# Nanobody side chains on the surface of a ribonuclease P protein

Target, the ribonuclease P protein component from an unclassified Nitrospirota: MARLSEDRSFFLKKSGDIERVKKTGRRLPTPLFNLMSCRSDMPHARVGVIVGKRLGGAVVRNRAKRLFRELARRVRGRLVPGRDLLIFPRHGALEAAPLVLQEAWLAALRQQALMRSSEEA
Starting nanobody, numbered sequentially along the chain: DVQLQASGGGSVQAGGSLRLSCVASQNISNGWLAGWYRQVPGSQRERVALIYLTVTAYAGSVEGRFTISRDNAKNSIYLQMNNLKPEDSAVYYCRAIFSDSYWGQGTQVTVSS

A model of the two together, with the target as the first chain:
């Protein structure tokens, strides 16, 4: 119950919010995904995972979505509030070792100043 | 378009060492994912080692014996292979990934008992 409620407030679903981030967000490309982010009025960060048909068939897209939603959950409490993020997985994310994917994710978050310092957590 | 040239393979006795090199035709240091893979005839190509930024990852069968490294000034990726075993015999391929994925030609490693 609490986990599902936390997921609902954490994951971006509304097309208006998604479109705003796509249009105004700061973009960071990586070999495993593209990241976009912008400010929001929400008291916490929100994350959307956007998987297009170019990534592959339904099985591939569902696997990518699940992978990145889990990565996002792991850092939920460490994200700077008032930020909306979009993640656009690339095929390389499905071939990468888990530790490499995790480092790419954390490094991108740090590069965009989206992570609280460990002393603040 | 990026071309990768792998070298450093050869024949060695079990317990020996080899160092593989992979030189890229352009700068691959700015956030590229790089790695080494190997393949024996009749099998799929398997991941041996990856390097991205400051993180490395290894196949369990080579951990503690192989070390991947990168020299950004030379656009090069290396694989130091120590304490080689006959089961390490394979064709080794380097790979570099950003928007697209690029493969080197391969270099044969043969380990005799």
């Amino acid at each position: 119950m609490a986990r599902l409620s936390e997921d609902r407030s954490f994951f971006l679903k509304k097309s208006g919010d998604i479109e705003r981030v796509k249009k105004t967000g700061r973009r960071l490309p990586t070999p495993l995904f593209n990241l976009m982010s912008c400010r929001s009025d929400m008291p916490h960060a929100r994350v959307g995972v956007i998987v297009g048909k170019r990534l592959g068939g339904a099985v591939v897209r569902n696997r990518a979505k699940r992978l990145f939603r889990e990565l996002a959950r792991r850092v939920r409490g460490r994200l700077v509030p008032g930020r909306d993020l979009l993640i656009f997985p690339r095929h390389g994310a499905l071939e990468a070792a888990p530790l490499v994917l995790q480092e790419a994710w954390l490094a991108a978050l740090r590069q965009q100043a989206l992570m609280r310092s460990s002393e603040e957590a | 378009d990026v071309q990768l040239q792998a070298s450093g393979g050869g024949s060695v006795q079990a317990g020996g060492s080899l160092r593989l090199s992979c030189v890229a035709s352009q700068n691959i240091s700015n956030g590229w994912l790089a790695g080494w893979y190997r393949q024996v005839p009749g099998s799929q190509r398997e991941r041996v080692a990856l390097i991205y930024l400051t993180v490395t990852a290894y196949a369990g069968s080579v951990e503690g014996r192989f070390t991947i490294s990168r020299d950004n000034a030379k656009n090069s990726i290396y694989l130091q292979m120590n304490n080689l075993k006959p089961e390490d015999s394979a064709v080794y391929y380097c790979r570099a990934i950003f928007s697209d994925s690029y493969w080197g030609q391969g270099t044969q490693v043969t380990v005799s008992s």

The structures and the changes in binding described here were all computed; none was measured.

## The three CDR loops around P31

Step 1 was Y52T + F98T, one substitution in CDR2 and one in CDR3. Together they were computed to be strongly unfavorable, so the parent sequence stayed as it was. In the parent, the binder's Y52 lay against the target's P31, V100 and A104, and the binder's F98 also rested on P31. The model of the double variant was too uncertain to show what replaced those contacts. Threonine is much smaller than either aromatic residue, so lost contact surface is a likely reason, but the pair does not show which substitution mattered more.

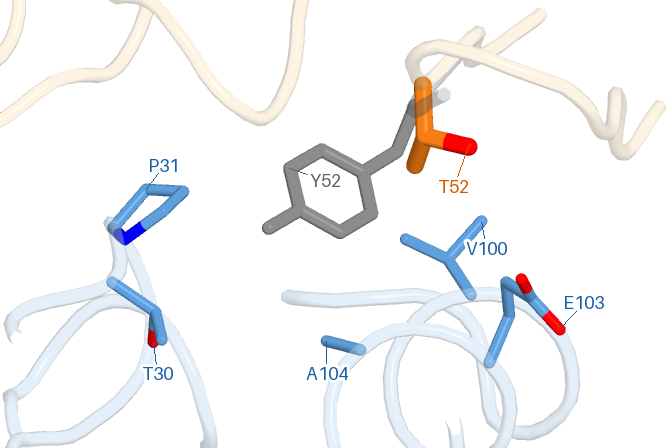
Y52T laid onto the earlier design's pose, with the old side chain gray, the new one orange and the target's T30, P31, V100, E103 and A104 blue. In every panel, a dashed line is a polar contact in that particular model; only those that persist from model to model count as bonds in the text.

Step 2, F98W, changed the same CDR3 position on its own. Computed binding was about level with the parent, and the substitution was not carried forward. The binder's F98 had touched the target's P31, and W98 did the same. Both side chains are large and aromatic, which probably explains why the exchange made so little difference.

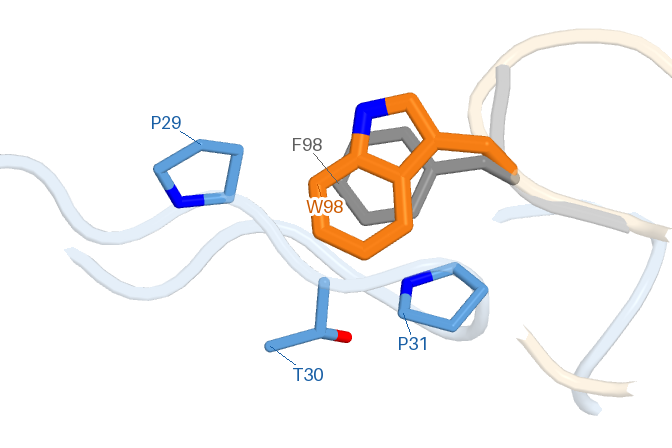
Close-up of F98W with the target's P29, T30 and P31.

Step 3 was L33I, in CDR1. It was expected neither to help nor to hurt noticeably, and L33 was kept. The binder's L33 had met the target's P31; I33 reached P31, L32 and V100, while the binder's Y52 added a contact with the target's E103. Against that, the salt bridge between the binder's R95 and the target's E95 disappeared from the model. These gains and losses may have offset each other.

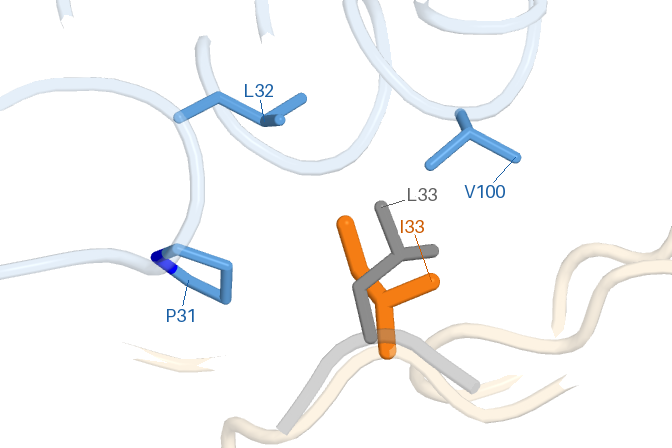
Close-up of L33I with the target's P31, L32 and V100.

Step 4 returned to CDR2 with Y52H. The prediction showed no clear change, and the parent sequence kept Y52. Histidine held the same three target neighbors as tyrosine: P31, V100 and A104. Elsewhere, the binder's R47 lost its contact with the target's A97, and the binder's L50 lost V100. Histidine is also a flat aromatic residue, which may be why it could stand in for tyrosine.

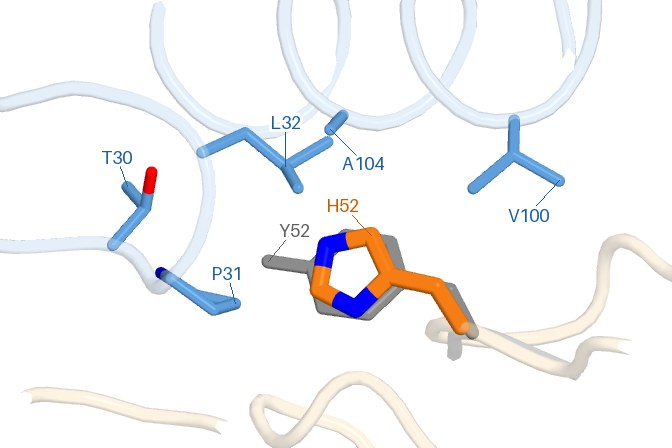
Close-up of Y52H with the target's T30, P31, L32, V100 and A104.

Step 5, L33P, was a second substitution at the CDR1 position. It was a far poorer predicted binder, and L33 remained. The parent's leucine had rested on the target's P31; for proline, the modelled arrangement could not be trusted, so no new contacts can be described. Proline is smaller than leucine and stiffens the backbone, and either property could have disturbed this loop.

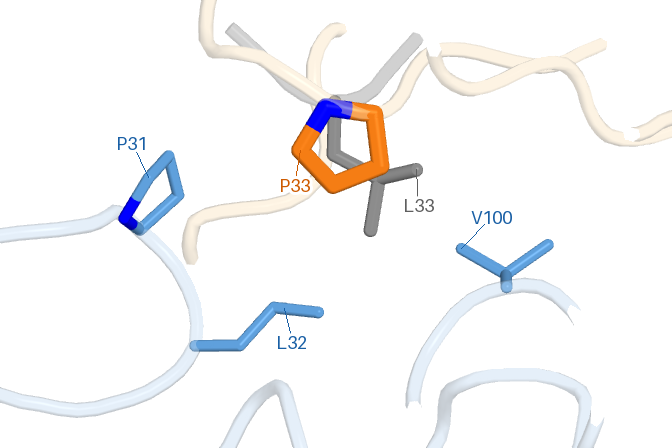
Close-up of L33P with the target's P31, L32 and V100.

Step 6 was L50Y + Y52S, both in CDR2. Computed binding went down by a large margin, and neither substitution was kept. Before the change, the binder's L50 sat against the target's A96 and V100, and the binder's Y52 against P31, V100 and A104. Nothing reliable could be read from the new model. Serine is too small to fill the space of tyrosine, which may have contributed, but the new tyrosine at position 50 could equally have been at fault.

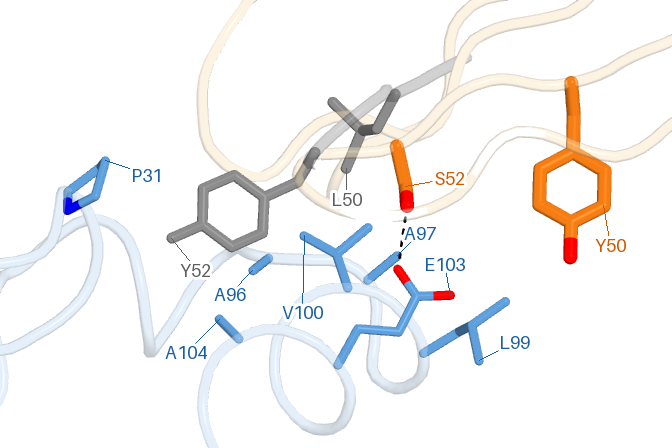
Close-up of Y52S and L50Y with the target's P31, A96, A97, L99, V100, E103 and A104.

## CDR3 and CDR1 beside P31 and E95

Step 7 was I97L, in CDR3. It was computed to be favorable, and L97 was carried forward into a new parent sequence. The binder's I97 had only grazed the target's P31, whereas L97 made a proper contact with it. The two side chains are equally large and equally nonpolar, so the gain probably came from leucine's different shape.

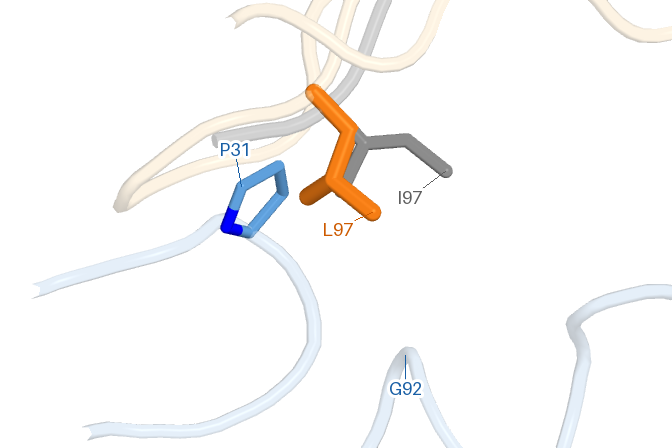
Close-up of I97L with the target's P31 and G92.

Step 8 was L33Y, in CDR1, now tested beside L97. This was expected to hurt badly, and the parent sequence kept L33. The leucine had touched the target's P31, but the tyrosine variant gave no dependable model from which to read its contacts. Tyrosine is larger and more polar than leucine, and it may not have been accommodated in these surroundings.

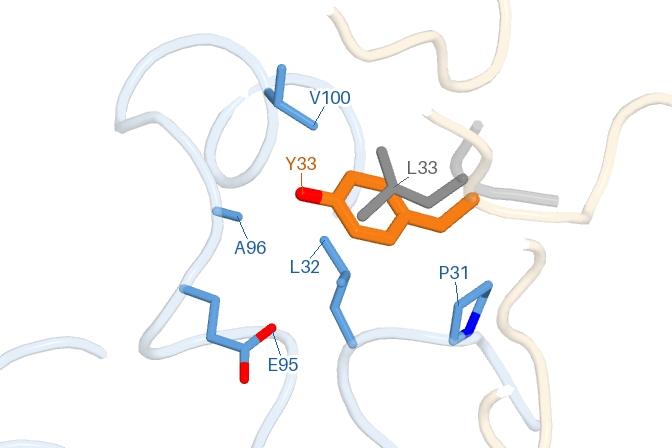
Close-up of L33Y with the target's P31, L32, E95, A96 and V100.

Step 9, R95N, replaced a charged CDR3 residue. It was computed to be highly unfavorable, and R95 was retained. In the parent, the binder's R95 formed a salt bridge with the target's E95. Asparagine carries no charge and cannot form one, which is a probable part of the explanation. It may not be all of it, because in step 3 the same salt bridge vanished from the model without a clear penalty.

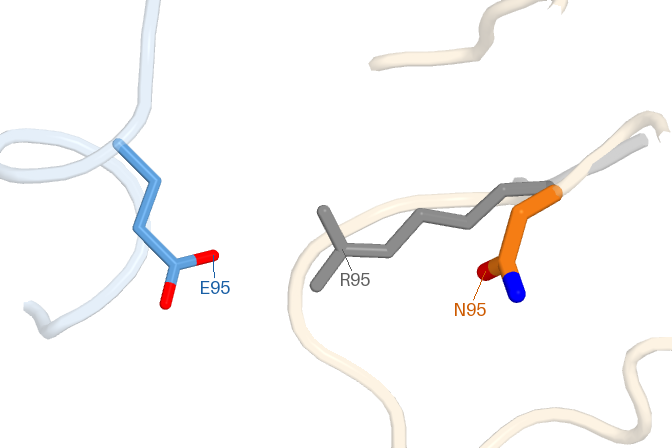
Close-up of R95N with the target's E95.

## CDR2 along V100 and E103

Step 10 was V55E, in CDR2. The variant was a much poorer predicted binder, and V55 stayed. The binder's valine had lain against the target's L99, V100 and E103; where glutamate would sit could not be modelled with confidence. It would have placed a negative charge near the target's own negative E103 and among nonpolar neighbors, a plausible source of the loss.

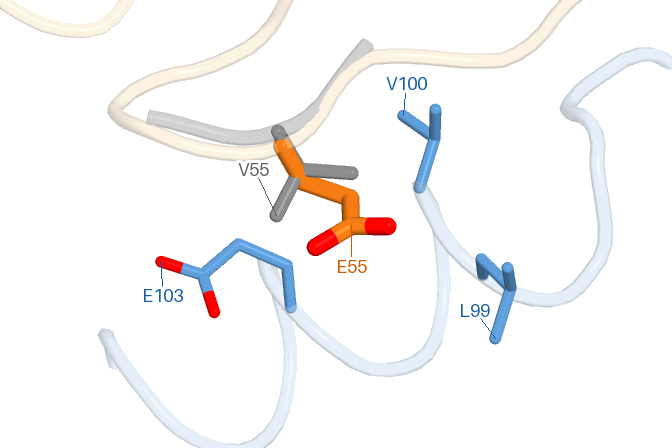
Close-up of V55E with the target's L99, V100 and E103.

Step 11 was L50I, also in CDR2. Computed binding barely moved, and L50 was kept. Leucine and isoleucine both rested on the target's V100. They match in size and in nonpolar character, so a similar result is unsurprising.

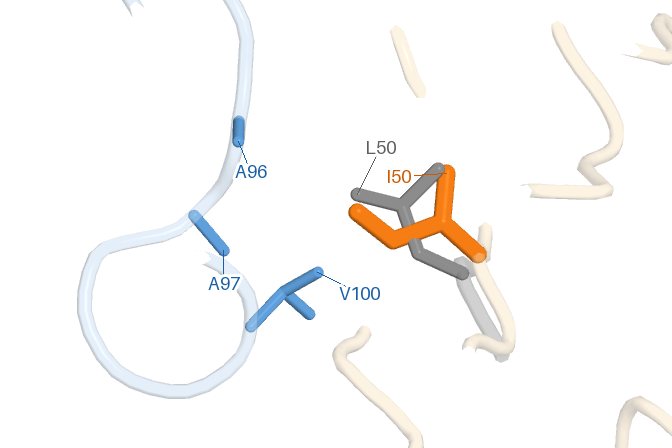
Close-up of L50I with the target's A96, A97 and V100.

Step 12, V55K, put the opposite charge at the position tested in step 10. It was predicted to be unfavorable, though not as severely as glutamate, and it was not adopted. The binder's K55 kept contact with the target's E103 but lost L99 and V100. The neighboring T54 of the binder gained a hydrogen bond to E103. Apparently a charge that suited E103 did not make up for the lost nonpolar contacts.

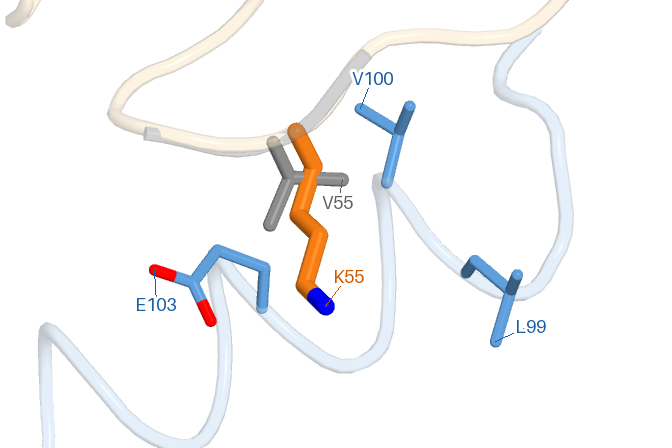
Close-up of V55K with the target's L99, V100 and E103.

Step 13 was L50D + L53R, two CDR2 substitutions made together. The pair was a better predicted binder, and both were carried forward alongside L97. The binder's L53 had touched the target's E103; R53 touched E103 and A107 and formed a salt bridge with E103. D50, by contrast, only brushed V100, where L50 had made fuller contact. Around them, the binder's L33 gained V100 and Y52 gained E103, while R47 lost A97. The new pairing of opposite charges at R53 probably helped, but the two substitutions were never tested apart, so the credit cannot be assigned.

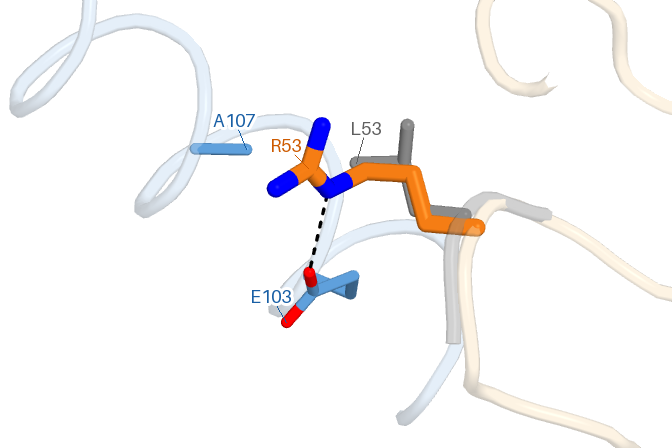
Close-up of L53R with the target's E103 and A107.

Step 14 was G31F + V55K, joining a CDR1 substitution to the lysine of step 12. Computed binding fell sharply, and the parent sequence was unchanged. The binder's G31 had only skimmed the target's P31, while V55 held L99, V100 and E103. The new contacts could not be modelled reliably. Lysine had already looked unfavorable at position 55 in an earlier parent, so it may have contributed here too; the share due to the bulky phenylalanine is unknown.

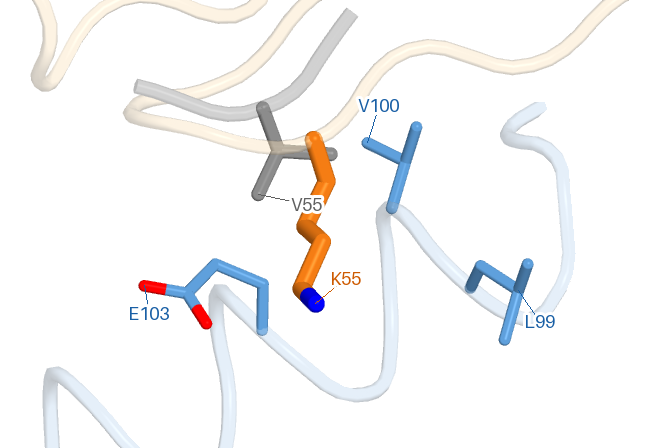
Close-up of V55K with the target's L99, V100 and E103.

## CDR3 and CDR1 along P29 to L32

Step 15 was F98V, in CDR3. It was expected to hurt, and F98 was retained. In the current parent, the binder's F98 lay against the target's P29, T30 and P31. V98 lost P29 and made only marginal contact with the other two. Valine is smaller and has no aromatic ring, which fits both this loss and the tolerance of tryptophan in step 2.

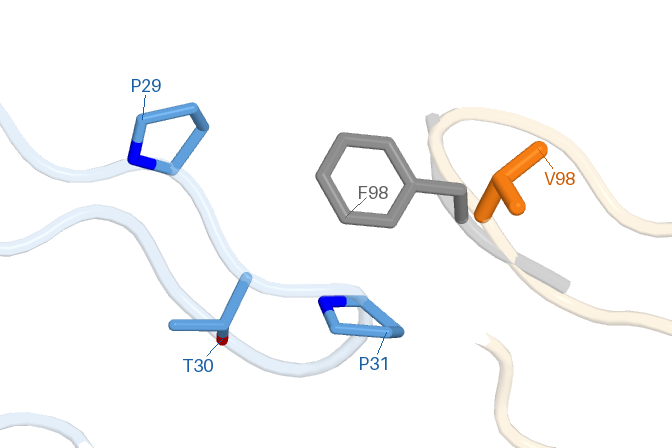
Close-up of F98V with the target's P29, T30 and P31.

Step 16 was L33Y, the CDR1 substitution of step 8, now made beside D50 and R53. This time it was computed to be favorable, and Y33 was carried forward. The binder's L33 had touched the target's P31 and V100; Y33 covered P31, L32, A96 and V100. The binder's R47 gained A96 and A97, and D50 gained a hydrogen bond to the backbone of A97. In exchange, the binder's Y52 lost V100 and F98 lost P29. The larger side chain's wider contact probably helped. The opposite result in step 8 suggests that it depended on D50, R53 or both.

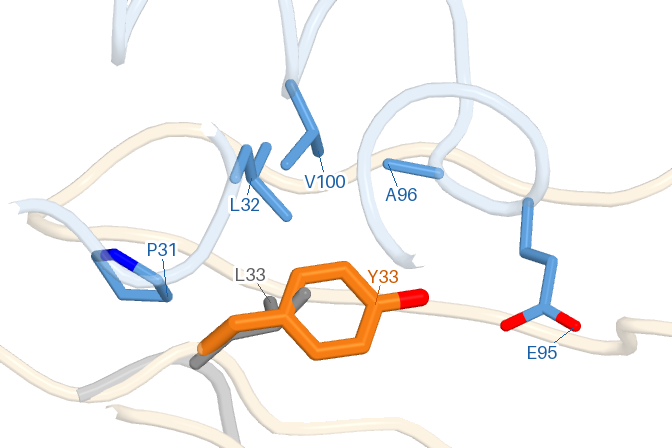
Close-up of L33Y with the target's P31, L32, E95, A96 and V100.

## The final sequence

The overall best was the sequence from step 16, which carried L33Y, L50D, L53R and I97L. It was a far better predicted binder than the starting nanobody, and its modelled interface was confident.

Final nanobody: DVQLQASGGGSVQAGGSLRLSCVASQNISNGWYAGWYRQVPGSQRERVADIYRTVTAYAGSVEGRFTISRDNAKNSIYLQMNNLKPEDSAVYYCRALFSDSYWGQGTQVTVSS

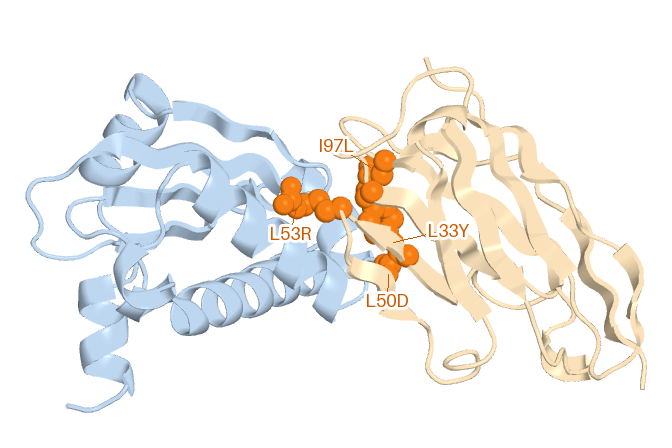
The whole final complex, target pale blue and binder pale orange, with the side chains that differ from the start as orange spheres.

## What this target wants from a binder

Around the target's P31, the predictions favored broad, mostly aromatic side chains. Position 98 needed a large ring: phenylalanine and tryptophan were about equal, and valine was poorer. Position 52 accepted tyrosine or histidine, while threonine and serine appeared only in unfavorable pairs. Leucine was preferred to isoleucine at position 97. At position 33, leucine and isoleucine were equivalent and proline was strongly disfavored; tyrosine was favored only once D50 and R53 were present.

Along the target's L99, V100 and E103, position 55 called for a small nonpolar side chain, and charge of either sign was best avoided. Charge suited the neighboring position 53, where arginine paired with E103, although its benefit was never separated from that of D50. Position 50 tolerated leucine or isoleucine, and its aspartate later bonded to the backbone of A97.

Near the target's E95, the predictions favored keeping arginine at position 95; asparagine was the only replacement tried there. In the final model, the binder's R47 also bonded to the backbone of E95, and the backbone of S99 bonded to the target's R90, but neither position was tested by substitution. The broader lesson was to match each side chain to its immediate target neighbors, and to retest a rejected substitution when the residues around it have changed.